# Side-chain replacements in a nanobody against a toxin

Target toxin (possibly a single domain of it): MAELFDLDLLDGDDPFEIDVQAAHLFKHPRLGIADIHEVWASDPMFYPAKLPAHWLMVAEVHGQVLMVPLAPTRDANPAKCRPIGCYQASNHLADQYRRDR

Starting nanobody: QVQLQESGGGLVQAGGSLRLSCAASGYTDGIRGMGWYRQAPGKEREFVAAISWSGRTYYADSVKGRFTISRDNAKNTVYLQMNSLKPEDTAVYYCAAIRRVDGVSTTYWGQGTQVTVSS

Computed backbone of the complex, before any changes:
Amino acid sequence: MAELFDLDLLDGDDPFEIDVQAAHLFKHPRLGIADIHEVWASDPMFYPAKLPAHWLMVAEVHGQVLMVPLAPTRDANPAKCRPIGCYQASNHLADQYRRDR
Amino acid sequence: QVQLQESGGGLVQAGGSLRLSCAASGYTDGIRGMGWYRQAPGKEREFVAAISWSGRTYYADSVKGRFTISRDNAKNTVYLQMNSLKPEDTAVYYCAAIRRVDGVSTTYWGQGTQVTVSS
Repeated sequence: MAELFDLDLLDGDDPFEIDVQAAHLFKHPRLGIADIHEVWASDPMFYPAKLPAHWLMVAEVHGQVLMVPLAPTRDANPAKCRPIGCYQASNHLADQYRRDR
Repeated sequence: QVQLQESGGGLVQAGGSLRLSCAASGYTDGIRGMGWYRQAPGKEREFVAAISWSGRTYYADSVKGRFTISRDNAKNTVYLQMNSLKPEDTAVYYCAAIRRVDGVSTTYWGQGTQVTVSS
């Protein structure tokens, strides 16, 4: 198994490196950068993800369980991570989050 | 609440070596990692190296193979061994610590130590 980046090293105030040129690759039309920050601020749970993501960051925001896949930064900075998108969690993942929170 | 004290900076010729130290004191329970960042005149602060309390190390590509970060067994002091120094390594080097308590992460910074590499 590939080593996952260390969540404990993220800078709590500024944990994300977001490539604004790649932001158009987010597939959900109403979920974007602000929602990623809101998930972070909502006491998220973290689950191992399929590469290239290392973690799925999951929290309930405004009555919806959202999921943000997180990858390591390109420059190896452990205080940041790179969100790949922001999605409504599947029913399976939402049920898991509700059991774990 | 965490104080970081850097030492070991100075002037060195290209190809030389320096060893930086950073000692943490104060409320050090909850430190999860420490590292080094640097800032050259007219540039943004950039990541250099870090070590987690689990022992994992991280390096910027520009220093990989030349710099080594380590921690003593007391877990509150980290070192940066800088070998094969180049003029482009000239910068103020800052120690940083990530402390995480009750789900809240706080970043603490040292005051910086100057490293100057002459050609």

All structures and binding outcomes here were predicted by computation, and none was measured.

## CDR2 and CDR3 around target Leu9 and Gly12

After Y58N (numbered sequentially along the chain), the binder was predicted to bind about as before, so the starting design stayed. Its Tyr58 had rested against target Leu9 and Pro78, which the smaller Asn58 only grazed. The ring seemed dispensable in this setting.

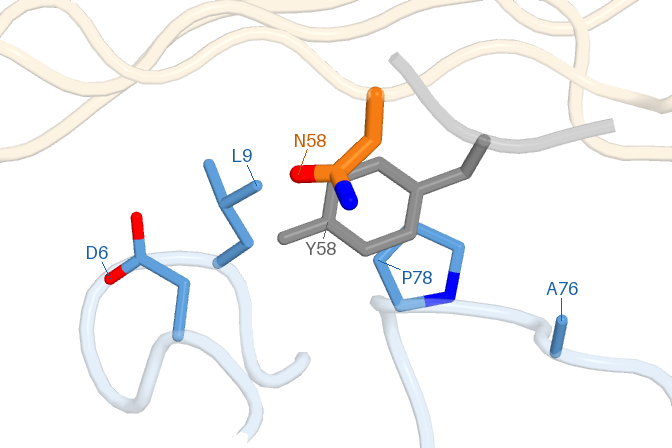
Y58N near target Leu9 and Pro78, with the old side chain gray, the new one orange and target residues blue. The close-ups each come from a single predicted structure, whose polar contacts are dashed; only those that persist from model to model count as bonds in the text.

The Y59F replacement impaired predicted binding and was dropped. Binder Tyr59 had only brushed target Ala76, and the variant could not be placed reliably, so the contacts did not explain the cost of losing the hydroxyl.

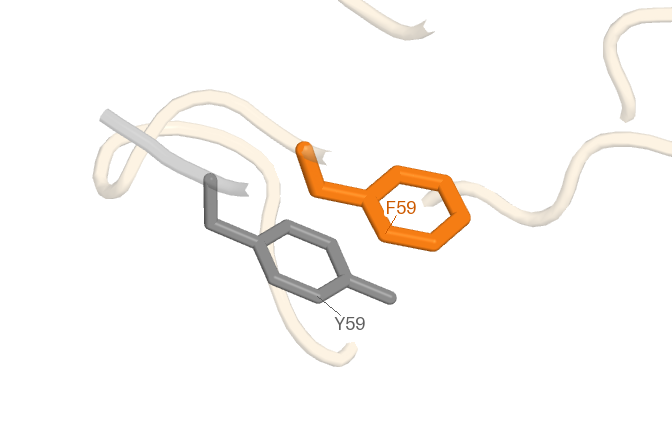
Y59F, with no target residue close enough to draw.

With S105F, predicted binding went down. Binder Ser105 had sat against target Gly12, and the variant had no dependable docking. A phenyl ring may have been too bulky so near the target backbone.

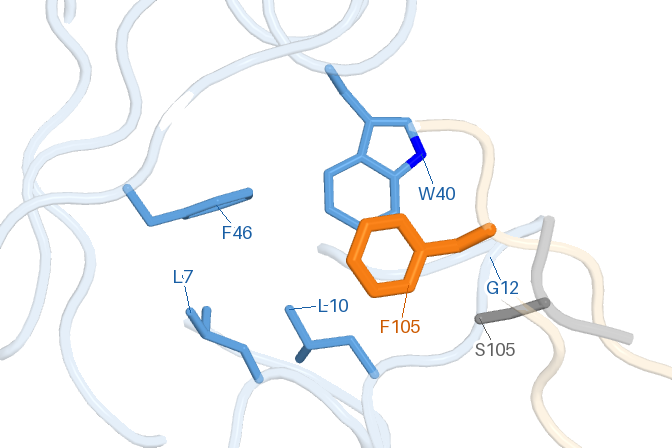
S105F with target Leu7, Leu10, Gly12, Trp40 and Phe46.

S52M/I98L was expected to come out behind the starting design. Binder Ser52 had packed against target Leu9, while binder Ile98 had skimmed target Asp8, Leu9 and Leu10. Methionine may have crowded Leu9, but the new arrangement was uncertain and the trial did not separate the replacements.

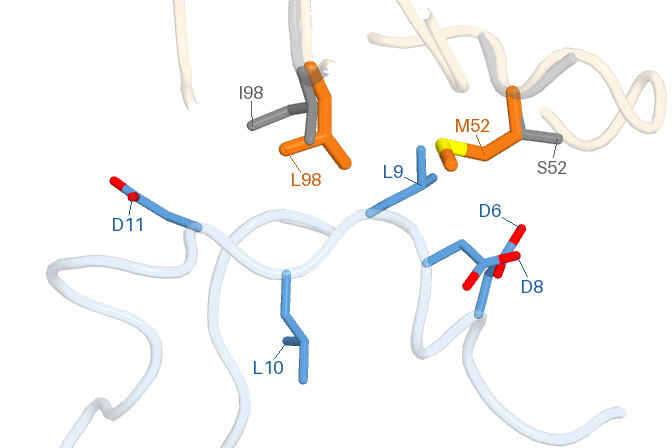
S52M/I98L overlaid on the earlier pose, beside target Asp8, Leu9 and Leu10.

The R56Y/Y58M variant was predicted to bind less tightly than the starting design. It removed both the arginine that hydrogen-bonded to the backbone of target Leu4 and the ring against target Leu9 and Pro78. No clear binding mode emerged, and either loss could have mattered.

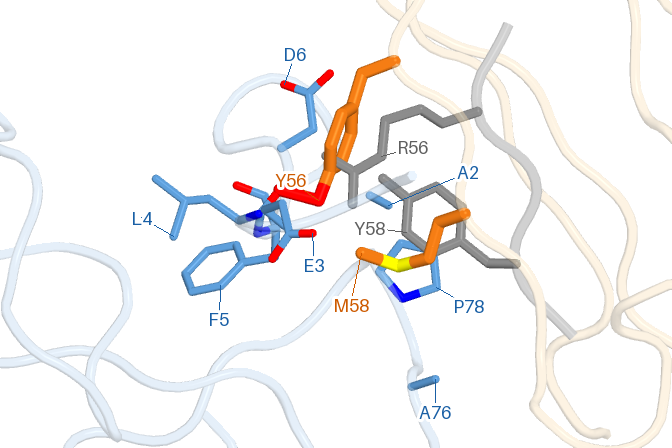
R56Y/Y58M near target Glu3, Leu4, Ala76 and Pro78.

With I98R, the binder was predicted to rank below the starting design. Binder Ile98 had lightly touched target Asp8, Leu9 and Leu10. Despite the acidic residues nearby, arginine gave no trustworthy complex, perhaps because its long, charged side chain did not fit.

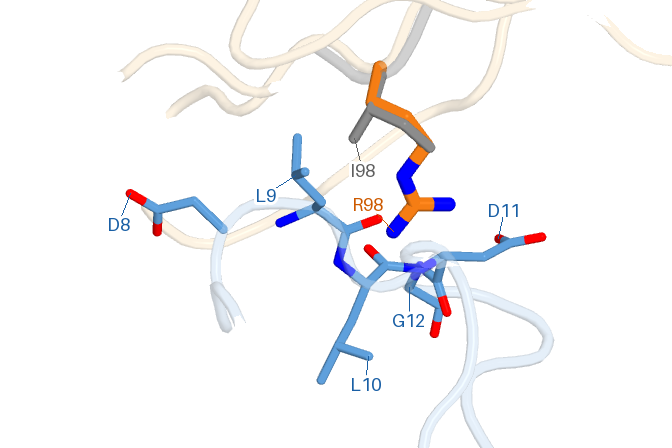
I98R overlaid on the earlier pose, beside target Asp8 through Gly12.

After I98L/R99Q, the binder was predicted to bind more loosely, again leaving the starting design in place. Binder Ile98 had made only glancing contacts and Arg99 no consistent ones. With the variant's placement unresolved, this trial alone could not assign the loss.

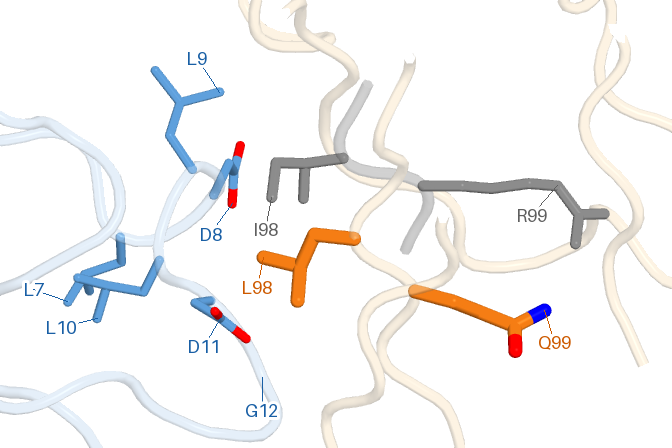
I98L/R99Q beside target Leu7 through Gly12.

Swapped in alone, R99Q boosted predicted binding and gave the best design so far. Neither side chain at 99 held on to the target, but neighboring binder Ile98 now packed against target Asp11, suggesting an indirect effect on CDR3. This also singled out I98L as the liability in the previous pair: isoleucine's shape apparently mattered beyond its hydrophobicity.

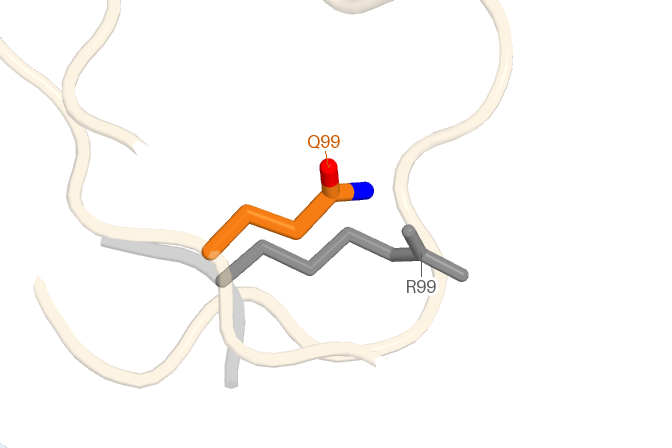
R99Q, with no target residue near enough to show.

With S105Y added to the R99Q design, predicted binding fell sharply. Binder Ser105 had grazed target Leu10 and Gly12, and the variant found no reliable position. As with phenylalanine, the likely problem was too little room for a ring.

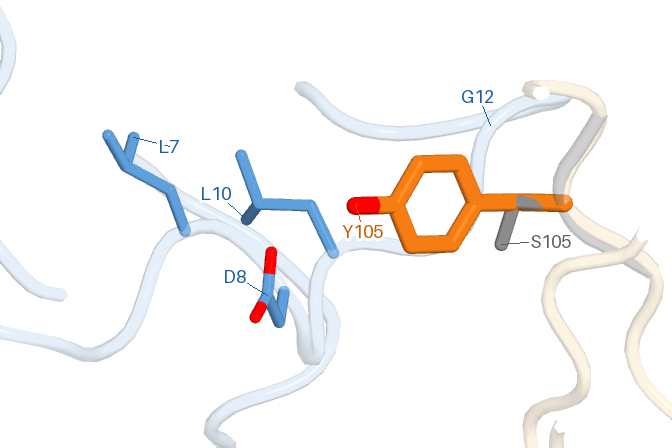
S105Y overlaid on the earlier pose, near target Leu10 and Gly12.

## The three loops along target Asp8 and Leu9

R32Y was expected to come out far behind the best design so far. In that design, binder Arg32 only brushed target Asp8 and Leu9, although it had formed a salt bridge with Asp8 at the start. The variant's docking was uncertain, but losing a positive charge beside this acidic stretch was a plausible cause.

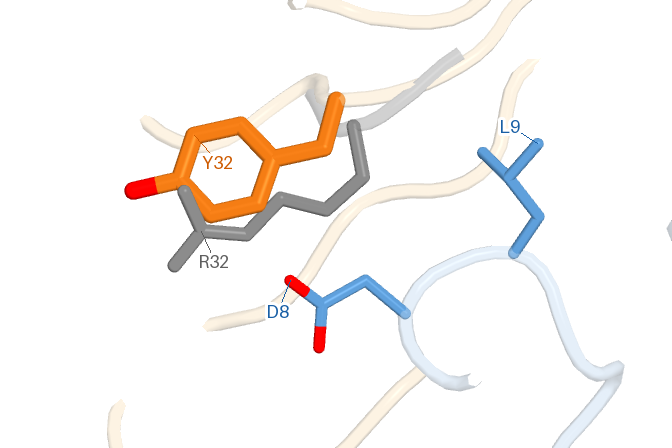
R32Y overlaid on the earlier pose, beside target Asp8 and Leu9.

The S52T variant was predicted to bind far less tightly than the best design so far. Binder Ser52 had lain against target Leu9, and adding just a methyl group left no convincing complex. Together with the earlier methionine pair, this suggested a very snug site.

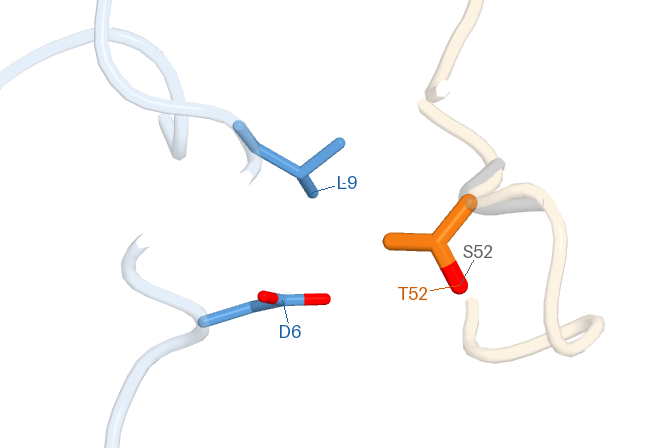
S52T overlaid on the earlier pose, near target Asp6 and Leu9.

With R100V, the binder was expected to rank alongside the best design so far, and the replacement was not kept. Binder Arg100 had packed against target Asp8, which valine hardly reached. Binder Ser105 meanwhile gained a hydrogen bond to the backbone of target Gly12, possibly offsetting that loss.

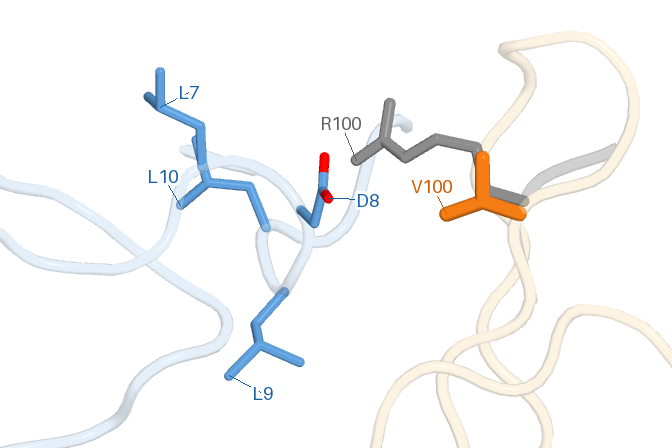
R100V beside target Leu7, Asp8, Leu9 and Leu10.

## The patch at target Leu9, Pro78 and Ala79

After G33L, the binder was predicted to bind tighter, and the replacement joined R99Q. Binder Gly33 had scarcely met target Leu9, whereas leucine nestled against target Leu9, Pro78 and Ala79, and binder Ile98 also reached Ala79. Covering this nonpolar patch apparently outweighed binder Arg56 losing its contact with target Glu3 and its hydrogen bond to the Leu4 backbone.

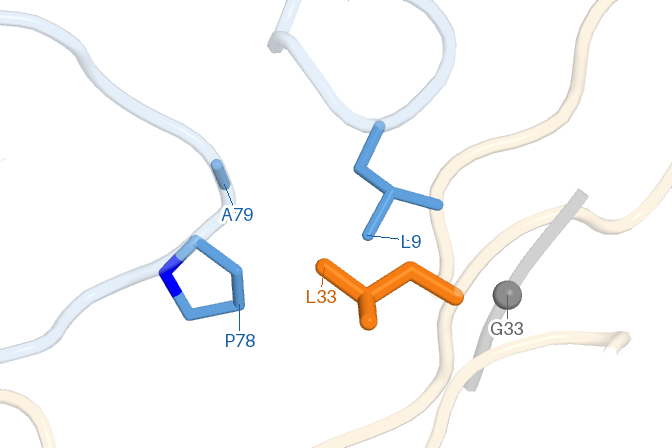
G33L with target Leu9, Pro78 and Ala79.

Swapped into the best design so far, Y58A/R100I severely impaired predicted binding. Binder Tyr58 had covered target Leu9 and Pro78, while binder Arg100 had just touched target Asp8; the variant could not be confidently placed. Alanine may have left too little side chain at 58, but each position had tolerated a different replacement earlier, so the cause remained open.

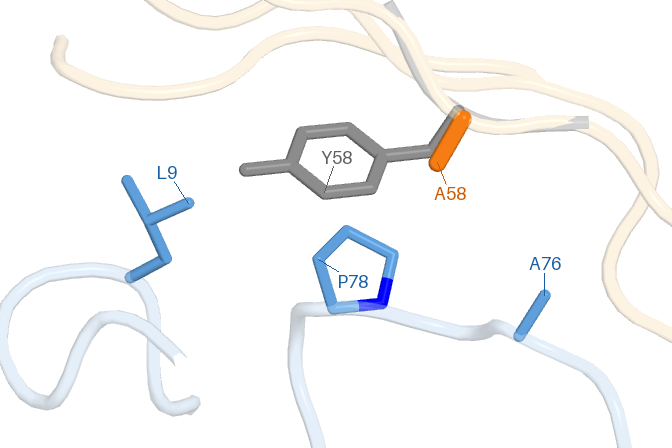
Y58A overlaid on the earlier pose, near target Leu9, Ala76 and Pro78.

## Along the target from Asp6 to Asp13

With W53S/T106S, predicted binding went up, and both replacements were carried forward. Binder Trp53 had skimmed target Asp6 and Leu9, while neither the old Thr106 nor the two new serines made lasting contact. Binder Ser105, however, gained hydrogen bonds to the backbone of target Leu10 and Gly12. CDR3 may have settled more favorably, though neither replacement could be credited alone.

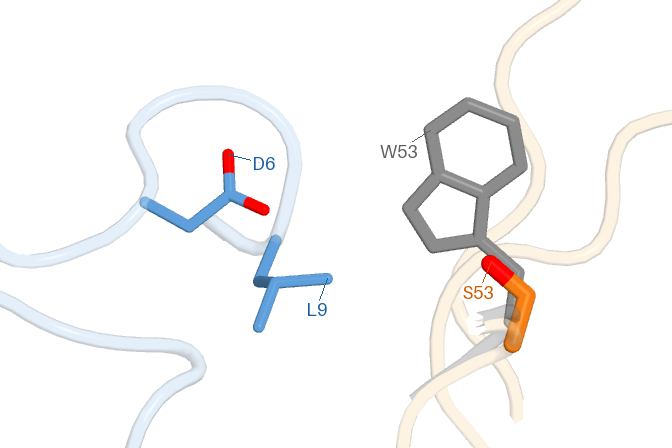
W53S near target Asp6 and Leu9.

T107S was expected to come out ahead of the best design so far, and it was kept. Binder Thr107 had both packed against and hydrogen-bonded to target Asp11. Serine gave up the packing, retained the bond and added a backbone hydrogen bond with target Asp13. Binder Ser105 also gained a backbone-to-backbone bond with target Gly12, so removing the methyl perhaps let the two loops lie closer.

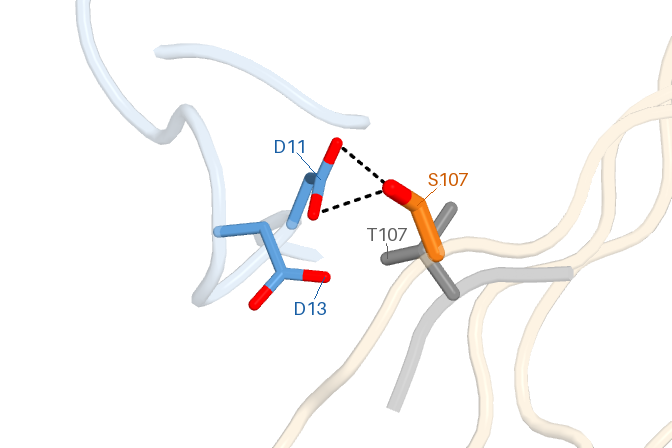
T107S with target Asp11 and Asp13.

Made on this updated design, the R32Y variant was predicted to bind far less tightly and was discarded. Binder Arg32 had formed a salt bridge with target Asp8. The variant docked differently, with Tyr32 against target Met45 and hydrogen-bonded to the backbone of target Phe46. The arginine had probably helped hold the binder at its original site.

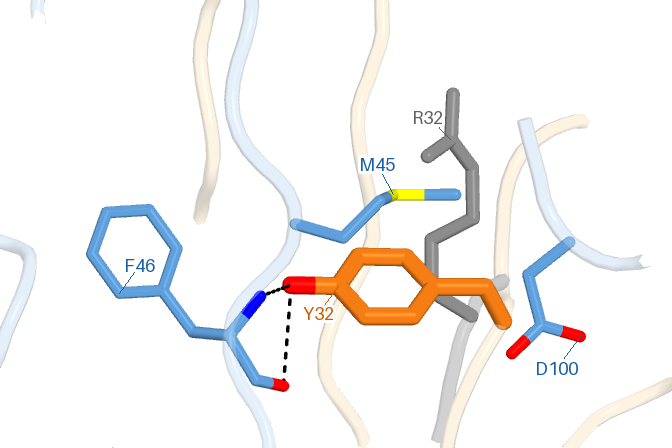
R32Y with the old binder overlaid on the new pose, near target Met45, Phe46 and Asp100.

## The interface as a whole

The best design overall carried G33L/W53S/R99Q/T106S/T107S. It was predicted to bind far better than the start, with a confidently modelled interface.

Final nanobody: QVQLQESGGGLVQAGGSLRLSCAASGYTDGIRLMGWYRQAPGKEREFVAAISSSGRTYYADSVKGRFTISRDNAKNTVYLQMNSLKPEDTAVYYCAAIQRVDGVSSSYWGQGTQVTVSS

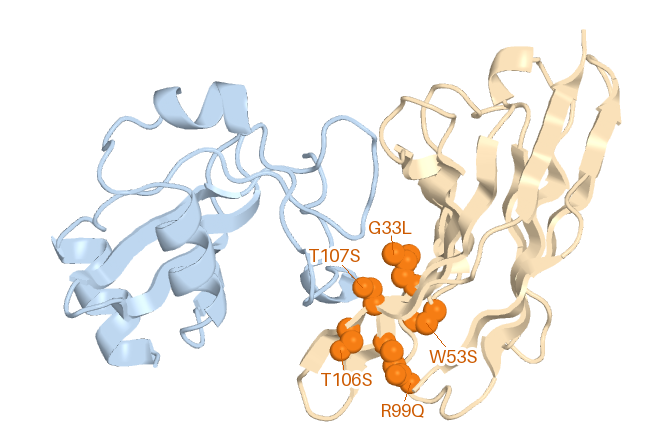
The final complex, with the target pale blue, the binder pale orange and side chains that differ from the start as orange spheres.

The predictions favored nonpolar cover over target Leu9, Pro78 and Ala79. Binder Leu33 reached all three, supported by Ala50, Tyr58 and Ile98, although asparagine had been tolerated at 58. In the binder's framework, Phe47 lay across target Ala76 to Pro78 and Tyr37 hydrogen-bonded to target Asn77; neither was varied.

Around that patch, the models favored a positive charge at binder 32 for target Asp8, and binder Arg56 paired with target Glu3. Small polar serines at binder 105 and 107 suited hydrogen bonding along target Leu10 to Asp13. Glutamine at binder 99 and the serine pair at 53 and 106 appeared to help indirectly.

The predictions argued against aromatic rings at binder 105, enlarging Ser52, trading Arg32 for tyrosine, putting leucine or arginine at 98, and removing the Tyr59 hydroxyl. Extra bulk was favored at 33, where a glycine had left nonpolar target surface uncovered, while small side chains fared best along the target's backbone.